A glutamate sits at the end of a helical run of alanines, valines and leucines, a charged side chain in otherwise greasy company. It belongs to our target, a bacterial DUF2241 domain-containing protein, and our binder is a nanobody. Every verdict on binding here comes from a prediction of the interface, and the structures too are computed rather than measured.

Here is the target: MAGISDLNVLLAGLRPEPDPIRYGFVTGPAARLDPIAGQALMRFVEAEGVTLILPFDDALAAGLEPIFPCRRITLAIHSSLEAVGFIARVAAVLAAEGIGCNPVAGYFHDHVFVPEDRLGDALAALKALARASGREFD

And here is the starting nanobody, numbered sequentially rather than by an antibody scheme: DVQLVESGGGVVQPGGSLRLSCVASGYTISDLVLGWYRQAPGKEREKVAHIYLSGTTGYADSAKGRFTISRDESKNTVYLQMNSLRPEDTAAYYCRAFGVLLLREYWGQGTLVTVSS

Folding the sequences together gives this model.
């Protein structure tokens, strides 16, 4: 099933769904991280090493040094990887609230990771974007 | 699109109070990130207070404990209650809105506050 590319449809149908789990970011050599990588939401290779997004407490229990305690918000609408402007609009609204947008593009959905103490502000901003988009167009 | 009209400025003695109002038109303030800024003569414009879409508020250090930002959605209005005013609060005060739909900021024309004995 193909994802949605129409920006107005994406924004009006934006449904932010928070994950109850607290996550964190870790980095290290692949040899250190690969044993736990199957538990990660994201594995990404950088010049400095591998980045994982893991449940914060799982990272601690594994003897890793997680940073940026955060919450995942899934944008539940099925967005096409070819969509133009969707994540840019999401990032701009979060920025207006002083929240950095830390996105991960999944096959079906975009996800954003926000500081755990800003979850309420982030959800309100994304819901306002959806409401305004549905009302405006006309 | 969004128009902002401030009112409530004036001349007041140190220790006094003023309440600034900013009426928005063109959009509901529930879709606007709102704030108050000020600019004293010869200085850069600085943030005084903000109210996020969630209702979460924040203040500059110079305003904490003395100023309160609030909004009334039924009147499409944002307020700045300024108590215990000091001569250094003398400035032009500006209402700012950021519209989430068009990703644009909007400014009012400003209202003057003078704190002098």
């Amino acid at each position: 099933m193909a994802g949605i590319s129409d920006l107005n449809v994406l924004l009006a149908g934006l449904r932010p769904e928070p994950d109850p789990i607290r996550y964190g970011f870790v980095t290290g050599p692949a040899a250190r991280l690969d044993p736990i990588a199957g538990q990660a939401l994201m594995r990404f290779v950088e010049a400095e090493g591998v980045t994982l997004i893991l449940p914060f407490d799982d990272a601690l229990a594994a003897g890793l040094e997680p940073i940026f305690p955060c919450r995942r918000i899934t944008l539940a609408i099925h967005s096409s990887l070819e969509a133009v402007g969707f994540i840019a609009r999401v990032a701009a609204v979060l920025a207006a609230e002083g929240i950095g947008c830390n996105p991960v593009a999944g096959y079906f959905h975009d996800h954003v990771f926000v500081p755990e103490d800003r979850l309420g502000d982030a959800l309100a901003a994304l819901k306002a974007l959806a409401r305004a988009s549905g009302r405006e167009f006309d | 699109d969004v128009q902002l009209v401030e009112s409530g400025g004036g001349v007041v003695q140190p220790g006094g109070s003023l309440r600034l109002s900013c009426v928005a038109s063109g959009y509901t303030i529930s879709d606007l990130v709102l704030g108050w800024y000020r600019q004293a003569p010869g200085k850069e414009r600085e943030k005084v207070a903000h109210i996020y879409l969630s209702g979460t508020t924040g203040y500059a250090d110079s305003a904490k404990g003395r100023f309160t930002i609030s909004r009334d959605e039924s009147k499409n209005t944002v307020y700045l209650q300024m108590n215990s005013l000091r001569p250094e609060d003398t400035a032009a005060y500006y209402c700012r809105a950021f519209g989430v739909l068009l990703l644009r900021e909007y400014w009012g024309q400003g209202t003057l506050v003078t704190v002098s004995s």

Each round makes replacements in the best design so far, which we call the reference, and compares the two.

We begin with p.Thr56Ser in CDR2 and p.Leu103Gly in CDR3, and the variant ranks lower than the start. Both replacements trim a side chain. The model cannot place either design on the target with confidence, so we have no contacts to explain the difference. The start remains the reference.

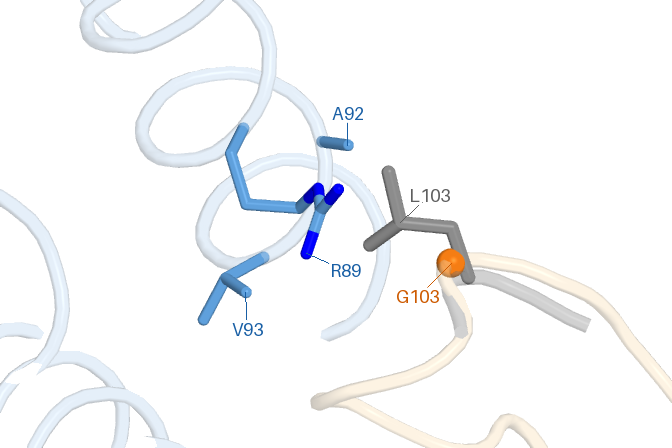
Here p.Leu103Gly appears with target Arg89, Ala92 and Val93, the old side chain in gray, the new one in orange and the target's residues in blue. Each close-up shows one of several predicted models, with close polar atoms joined by dashes; some don't hold up in repeat predictions, and the text doesn't count them.

Round two is p.Val33Ile, in CDR1, and the modelled interface improves greatly. Where valine gave no dependable pose, the nanobody now settles with its Ile33 against target Ala96 and Glu97. Isoleucine keeps valine's branched shape and adds one carbon, which plausibly lets it reach the alanine's methyl group and the nonpolar stem of the glutamate. This becomes the reference.

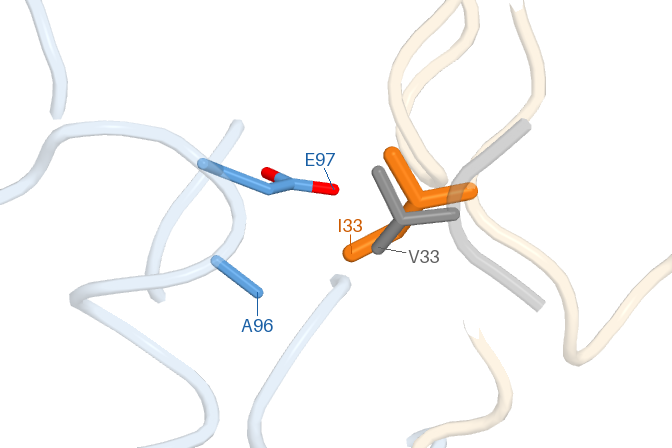
The replacement p.Val33Ile is shown beside target Ala96 and Glu97.

Next come p.Ile33Val and, in CDR2, p.Tyr52Gly. The pair is far inferior by the score. In the reference, the binder's Tyr52 lies against target Glu97 and hydrogen bonds to its backbone. Glycine has no side chain to do either, and no reliable pose remains. But we have also undone the previous gain, so we cannot say what the tyrosine alone is worth. We keep the reference.

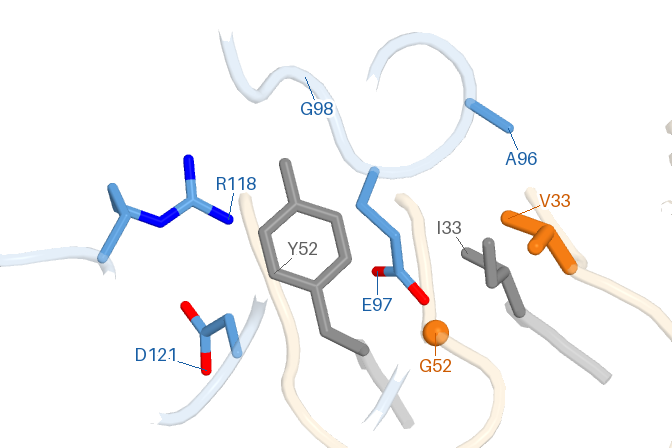
This view shows p.Ile33Val and p.Tyr52Gly with target Ala96, Glu97, Arg118 and Asp121.

Round four combines p.Asp31Gln in CDR1 with p.Thr56His in CDR2, giving a design much less likely to bind, by the model. The binder's Asp31 forms salt bridges with target Arg131 and Arg135, while its Thr56 touches and hydrogen bonds to target Asp121. Glutamine gives up the negative charge, and histidine swaps a compact hydroxyl for a ring. Either could explain why the pose becomes uncertain, and neither is kept.

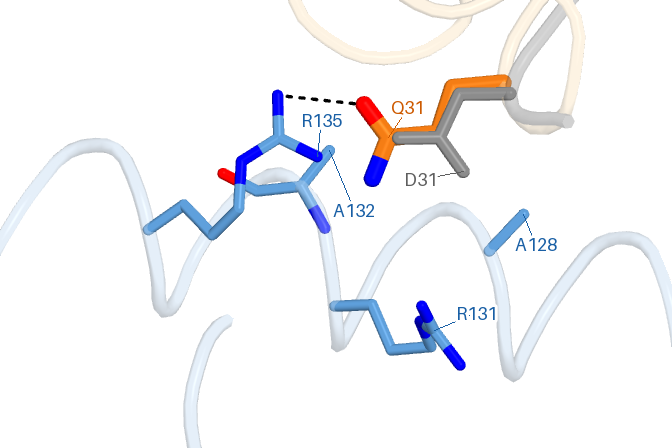
We see p.Asp31Gln near target Arg131, Ala132 and Arg135.

Round five changes all three loops, with p.Tyr27Arg, p.Tyr52Arg, p.Thr56Ser and p.Leu103Gln, and the design ranks higher. In CDR1, Tyr27 only grazed target Ala132, whereas Arg27 makes a salt bridge with Glu136. In CDR2, Arg52 gives up the tyrosine's hydrogen bond but still rests on target Glu97, and it pairs with Asp121, though close to the target's own positive Arg118. Ser56 keeps the threonine's hydrogen bond to Asp121.

In CDR3, Leu103 lay against target Ala92; Gln103 instead lies along Arg89, hydrogen bonding to its side chain and backbone. The binder's unchanged Val100 also gains contact with target Leu129. Better matching of charged and polar groups is a reasonable reading, but no single replacement can take the credit. All four enter the reference.

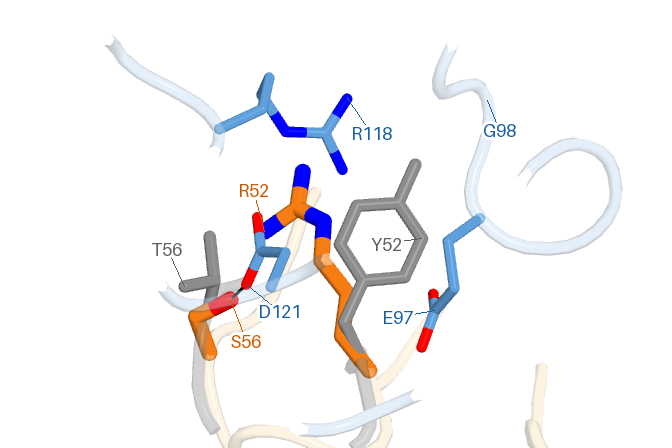
The replacements p.Tyr52Arg and p.Thr56Ser are drawn with target Glu97, Arg118 and Asp121.

With p.Asp31Trp in CDR1 and p.Phe98Val in CDR3, the modelled interface deteriorates sharply. The binder's Asp31, now paired with target Arg135, becomes a bulky neutral ring. Its Phe98, which covers target Ala96, shrinks to a side chain that may not reach. The model no longer finds a convincing placement, and we cannot separate the two effects. The reference stands.

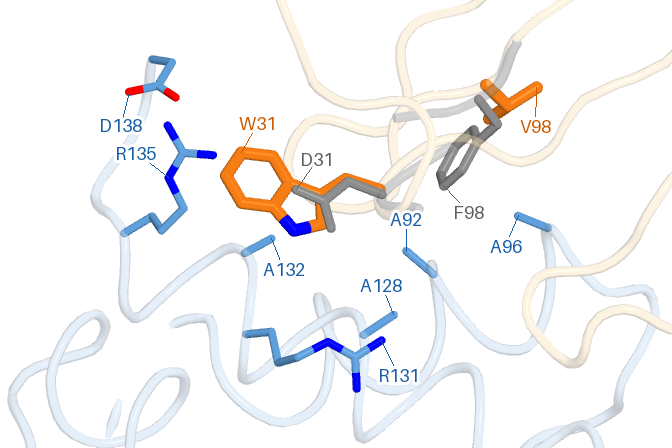
Here are p.Asp31Trp and p.Phe98Val with target Ala92, Ala96, Arg131 and Arg135.

Round seven tries p.Leu53Tyr alone, in CDR2, and it ranks far lower. The binder's Leu53 sits on target Ala124, Ala125 and Ala128, with its backbone hydrogen bonded to Glu97. Alanine side chains offer no partner for a hydroxyl, so tyrosine's polar tip, or its added length, may be why no trustworthy pose survives. Leucine stays.

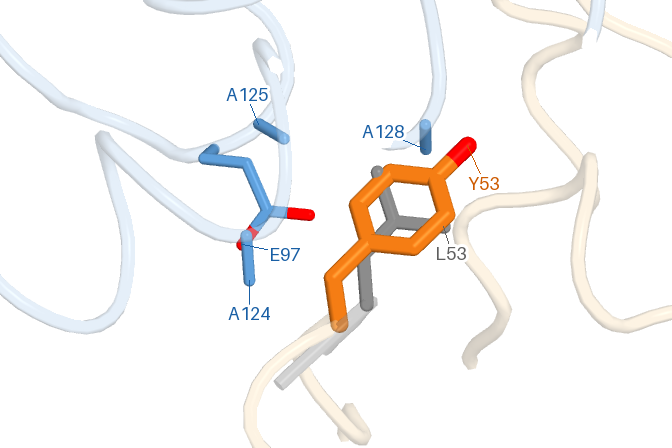
The close-up shows p.Leu53Tyr with target Glu97, Ala124, Ala125 and Ala128.

Next door in CDR2 we try p.Ser54Ile, which is inferior by the score. Ser54 touches target Asp121 and hydrogen bonds to it; isoleucine cannot make that bond and leans on Gly120 and Ala124 instead. Its neighbours suffer too: the binder's Leu53 loses Ala124 and Ala128, and Ser56 loses its bond to Asp121. The larger side chain seems to displace the loop, so the new packing comes at a price. We retain serine.

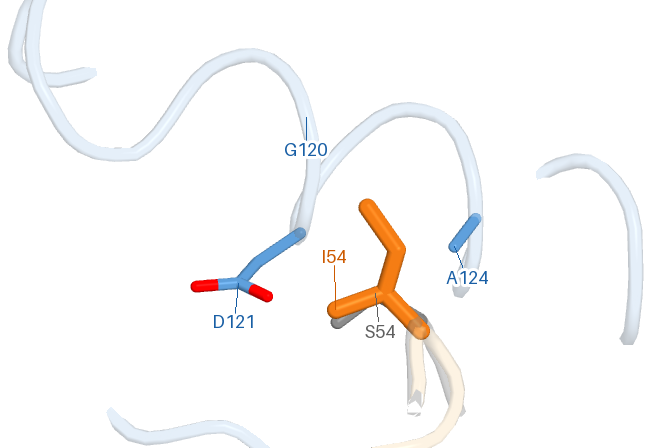
We see p.Ser54Ile alongside target Gly120, Asp121 and Ala124.

Round nine brings p.Arg27Tyr, p.Arg52Tyr, p.Ser56Val and p.Gln103Ile, across the three loops. By the model, this nanobody is far less likely to bind. It gives up the arginines that pair with target Glu136 and Asp121, the hydroxyl that meets Asp121, and the amide that meets Arg89. Its pose is unresolved. Both tyrosines were present in a well-placed earlier design, so suspicion falls on the valine and isoleucine, though neither is isolated. Nothing carries forward.

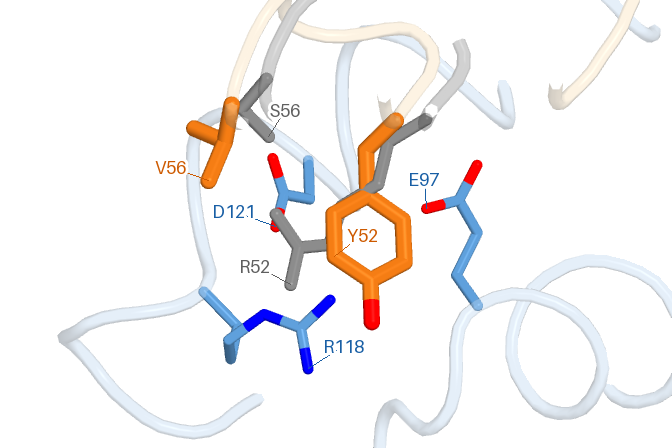
This view has p.Arg52Tyr and p.Ser56Val with target Glu97, Arg118 and Asp121.

Then we take p.Ile29Val in CDR1, p.Arg52Lys and p.Gly58Lys in CDR2, and p.Gln103Asp in CDR3. The modelled interface deteriorates badly. The binder's Ile29 and Gly58 have no lasting contact with the target, though they could shape their loops. Lysine keeps the charge of Arg52, and aspartate might seem a natural partner for target Arg89, yet the model cannot settle on a pose. The contacts do not identify the cause, and the reference is unchanged.

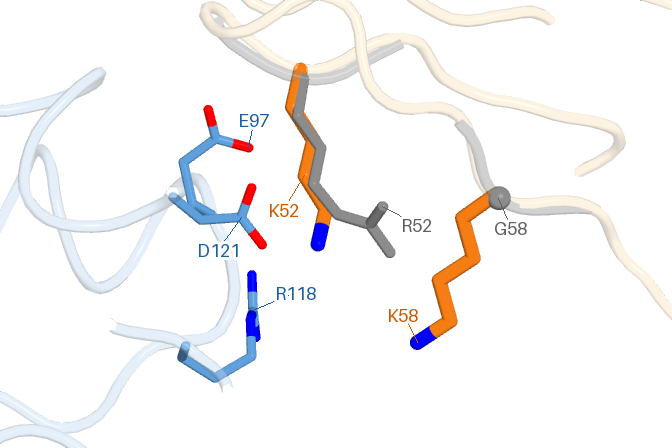
Laid onto the reference's pose, p.Arg52Lys and p.Gly58Lys appear with target Glu97, Arg118 and Asp121.

Round eleven is p.Ile33Met, in CDR1, and the result is much inferior by the score. Methionine touches target Ala96 and Glu97 just as isoleucine does, so the contacts alone do not explain the drop. Perhaps a flexible, unbranched chain fits less snugly than a stiff, branched one. Isoleucine stays.

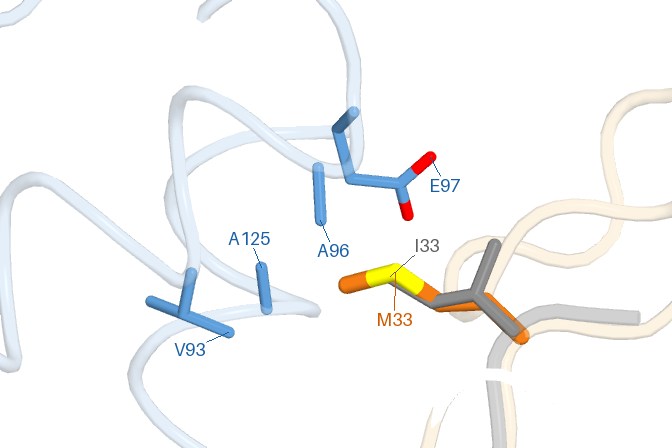
The replacement p.Ile33Met is shown among target Val93, Ala96, Glu97 and Ala125.

Now consider p.Leu53Phe in CDR2 with p.Phe98Trp in CDR3. This design is more likely to bind, by the model. The binder's Phe53 preserves leucine's backbone hydrogen bond and its hold on target Ala124, Ala125 and Ala128, and adds packing against Glu97. Its Trp98 spreads beyond target Ala96 to Ala92 and Val93. Broad rings probably suit a surface of such short side chains, although we cannot divide the gain between them. Recall that tyrosine at 53 fared poorly: its hydroxyl now looks a likelier problem than its ring, with the caveat that position 98 also differs. Both replacements join the reference.

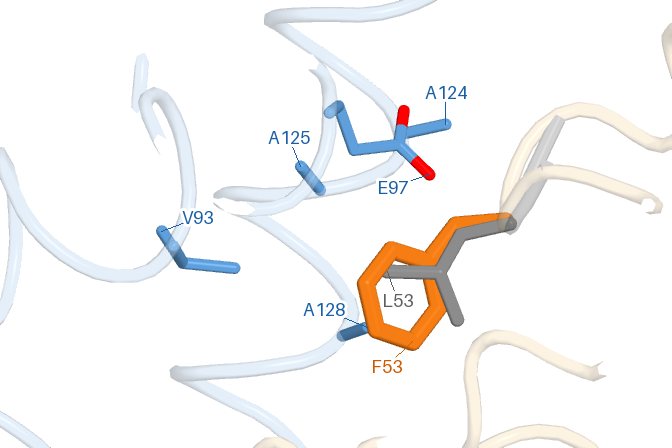
Here p.Leu53Phe appears with target Val93, Glu97, Ala124, Ala125 and Ala128.

Round thirteen pairs p.Ile33Val in CDR1 with p.Phe53Leu in CDR2, and it ranks far lower. Both side chains shrink where the binder presses on target Glu97, and the pose is no longer secure. Leucine served in earlier references, which points toward the valine without proving it. We discard both.

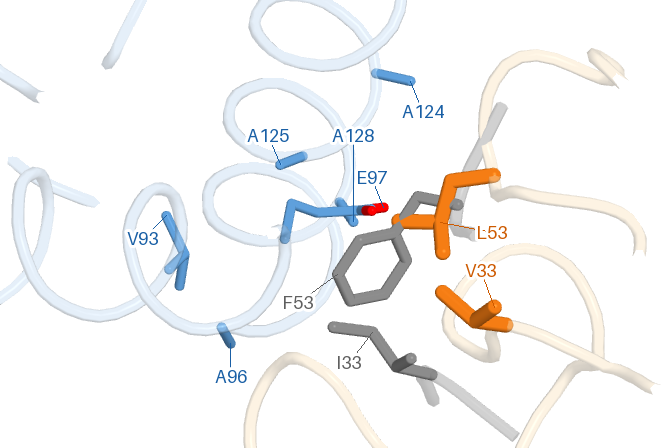
We see p.Phe53Leu and p.Ile33Val with target Ala96, Glu97, Ala124, Ala125 and Ala128.

In CDR3 we try p.Gln103Tyr, and the modelled interface deteriorates severely. The binder's Gln103 hydrogen bonds to both the side chain and backbone of target Arg89; with tyrosine, no dependable placement emerges. A rigid ring probably cannot reproduce the amide's geometry. Since leucine here once allowed a confident pose, bulk may matter as well as lost bonds. Glutamine remains.

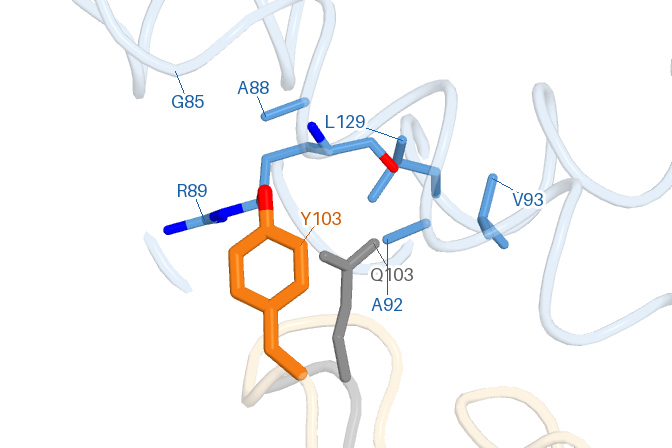
The close-up places p.Gln103Tyr near target Ala88, Arg89, Ala92 and Val93.

Round fifteen makes p.Ile33Val by itself, leaving a design far less likely to bind, by the model. Despite everything gained elsewhere, shortening this CDR1 side chain where it meets target Ala96 and Glu97 is enough to lose a confident pose. That could account for much of the decline in rounds three and thirteen. We keep isoleucine.

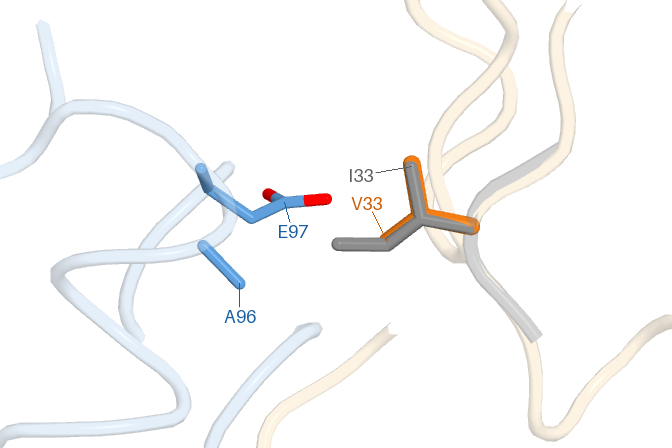
Overlaid on the reference's pose, p.Ile33Val is drawn with target Ala96 and Glu97.

Round sixteen joins p.Ser56Thr in CDR2 to p.Val100Arg in CDR3, and the pair is far inferior by the score. The binder's Ser56 bonds to target Asp121, as threonine did earlier. Its Val100 nestles among target Val93, Ala128 and Leu129, an awkward place for a long, charged side chain. Arginine is therefore the likelier reason that the pose becomes uncertain, though it is not tested alone. Neither is adopted.

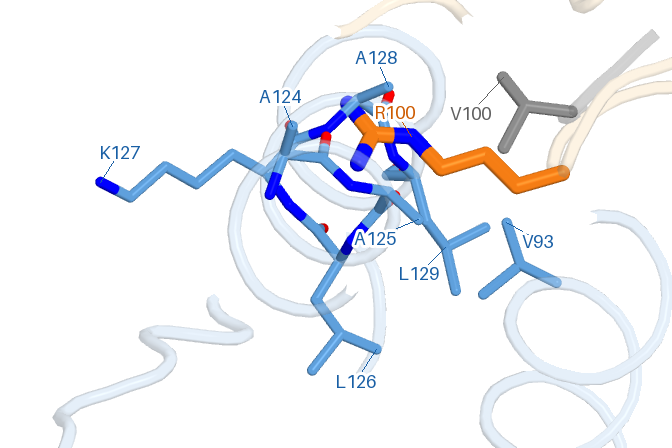
Laid onto the reference's pose, p.Val100Arg appears with target Val93, Ala125, Ala128 and Leu129.

The best design overall is thus the one from round twelve. It ranks far higher than the start, has a confidently predicted interface, and carries p.Tyr27Arg, p.Val33Ile, p.Tyr52Arg, p.Leu53Phe, p.Thr56Ser, p.Phe98Trp and p.Leu103Gln.

Its sequence is: DVQLVESGGGVVQPGGSLRLSCVASGRTISDLILGWYRQAPGKEREKVAHIRFSGSTGYADSAKGRFTISRDESKNTVYLQMNSLRPEDTAAYYCRAWGVLLQREYWGQGTLVTVSS

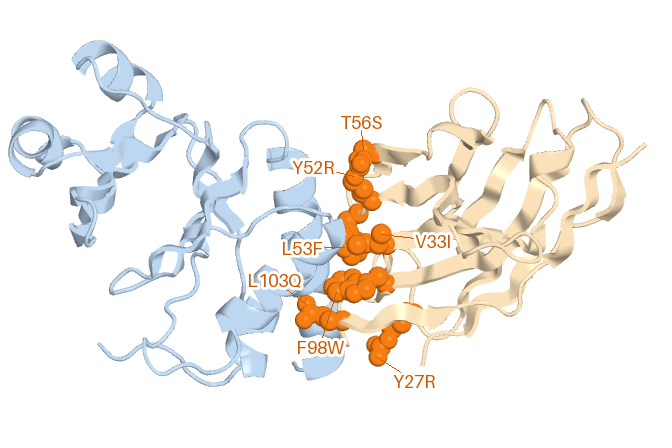
The whole final complex shows the target in pale blue and the binder in pale orange, with side chains that differ from the start as orange spheres.

So what does this target want? The predictions favor nonpolar cover for its alanine-rich helices. The clearest case is binder Ile33 on target Ala96 and Glu97. Around it, Phe53 covers Ala124, Ala125 and Ala128, Trp98 covers Ala92, Val93 and Ala96, and Val100 meets Val93, Ala128 and Leu129. The binder's Leu101, never varied, lies on target Ala132, Ser133, Glu136 and Phe137, with a backbone hydrogen bond to Arg89.

At the edges, the predictions favor polar partners: small hydroxyls at binder positions 54 and 56 for target Asp121, glutamine at 103 for Arg89, aspartate at 31 for Arg135, and arginine at 27 for Glu136. The binder's Arg52 rests on Glu97, but its salt bridge to Asp121 is absent from the final model. Several of these preferences come only from combined replacements and are less certain.

The predictions argue against valine or methionine at binder position 33, tyrosine at 53 or 103, isoleucine at 54 and, more tentatively, a charge at 100. They favor close-fitting hydrophobic side chains over the helices, with the hydrogen bonds and charge pairs around them intact.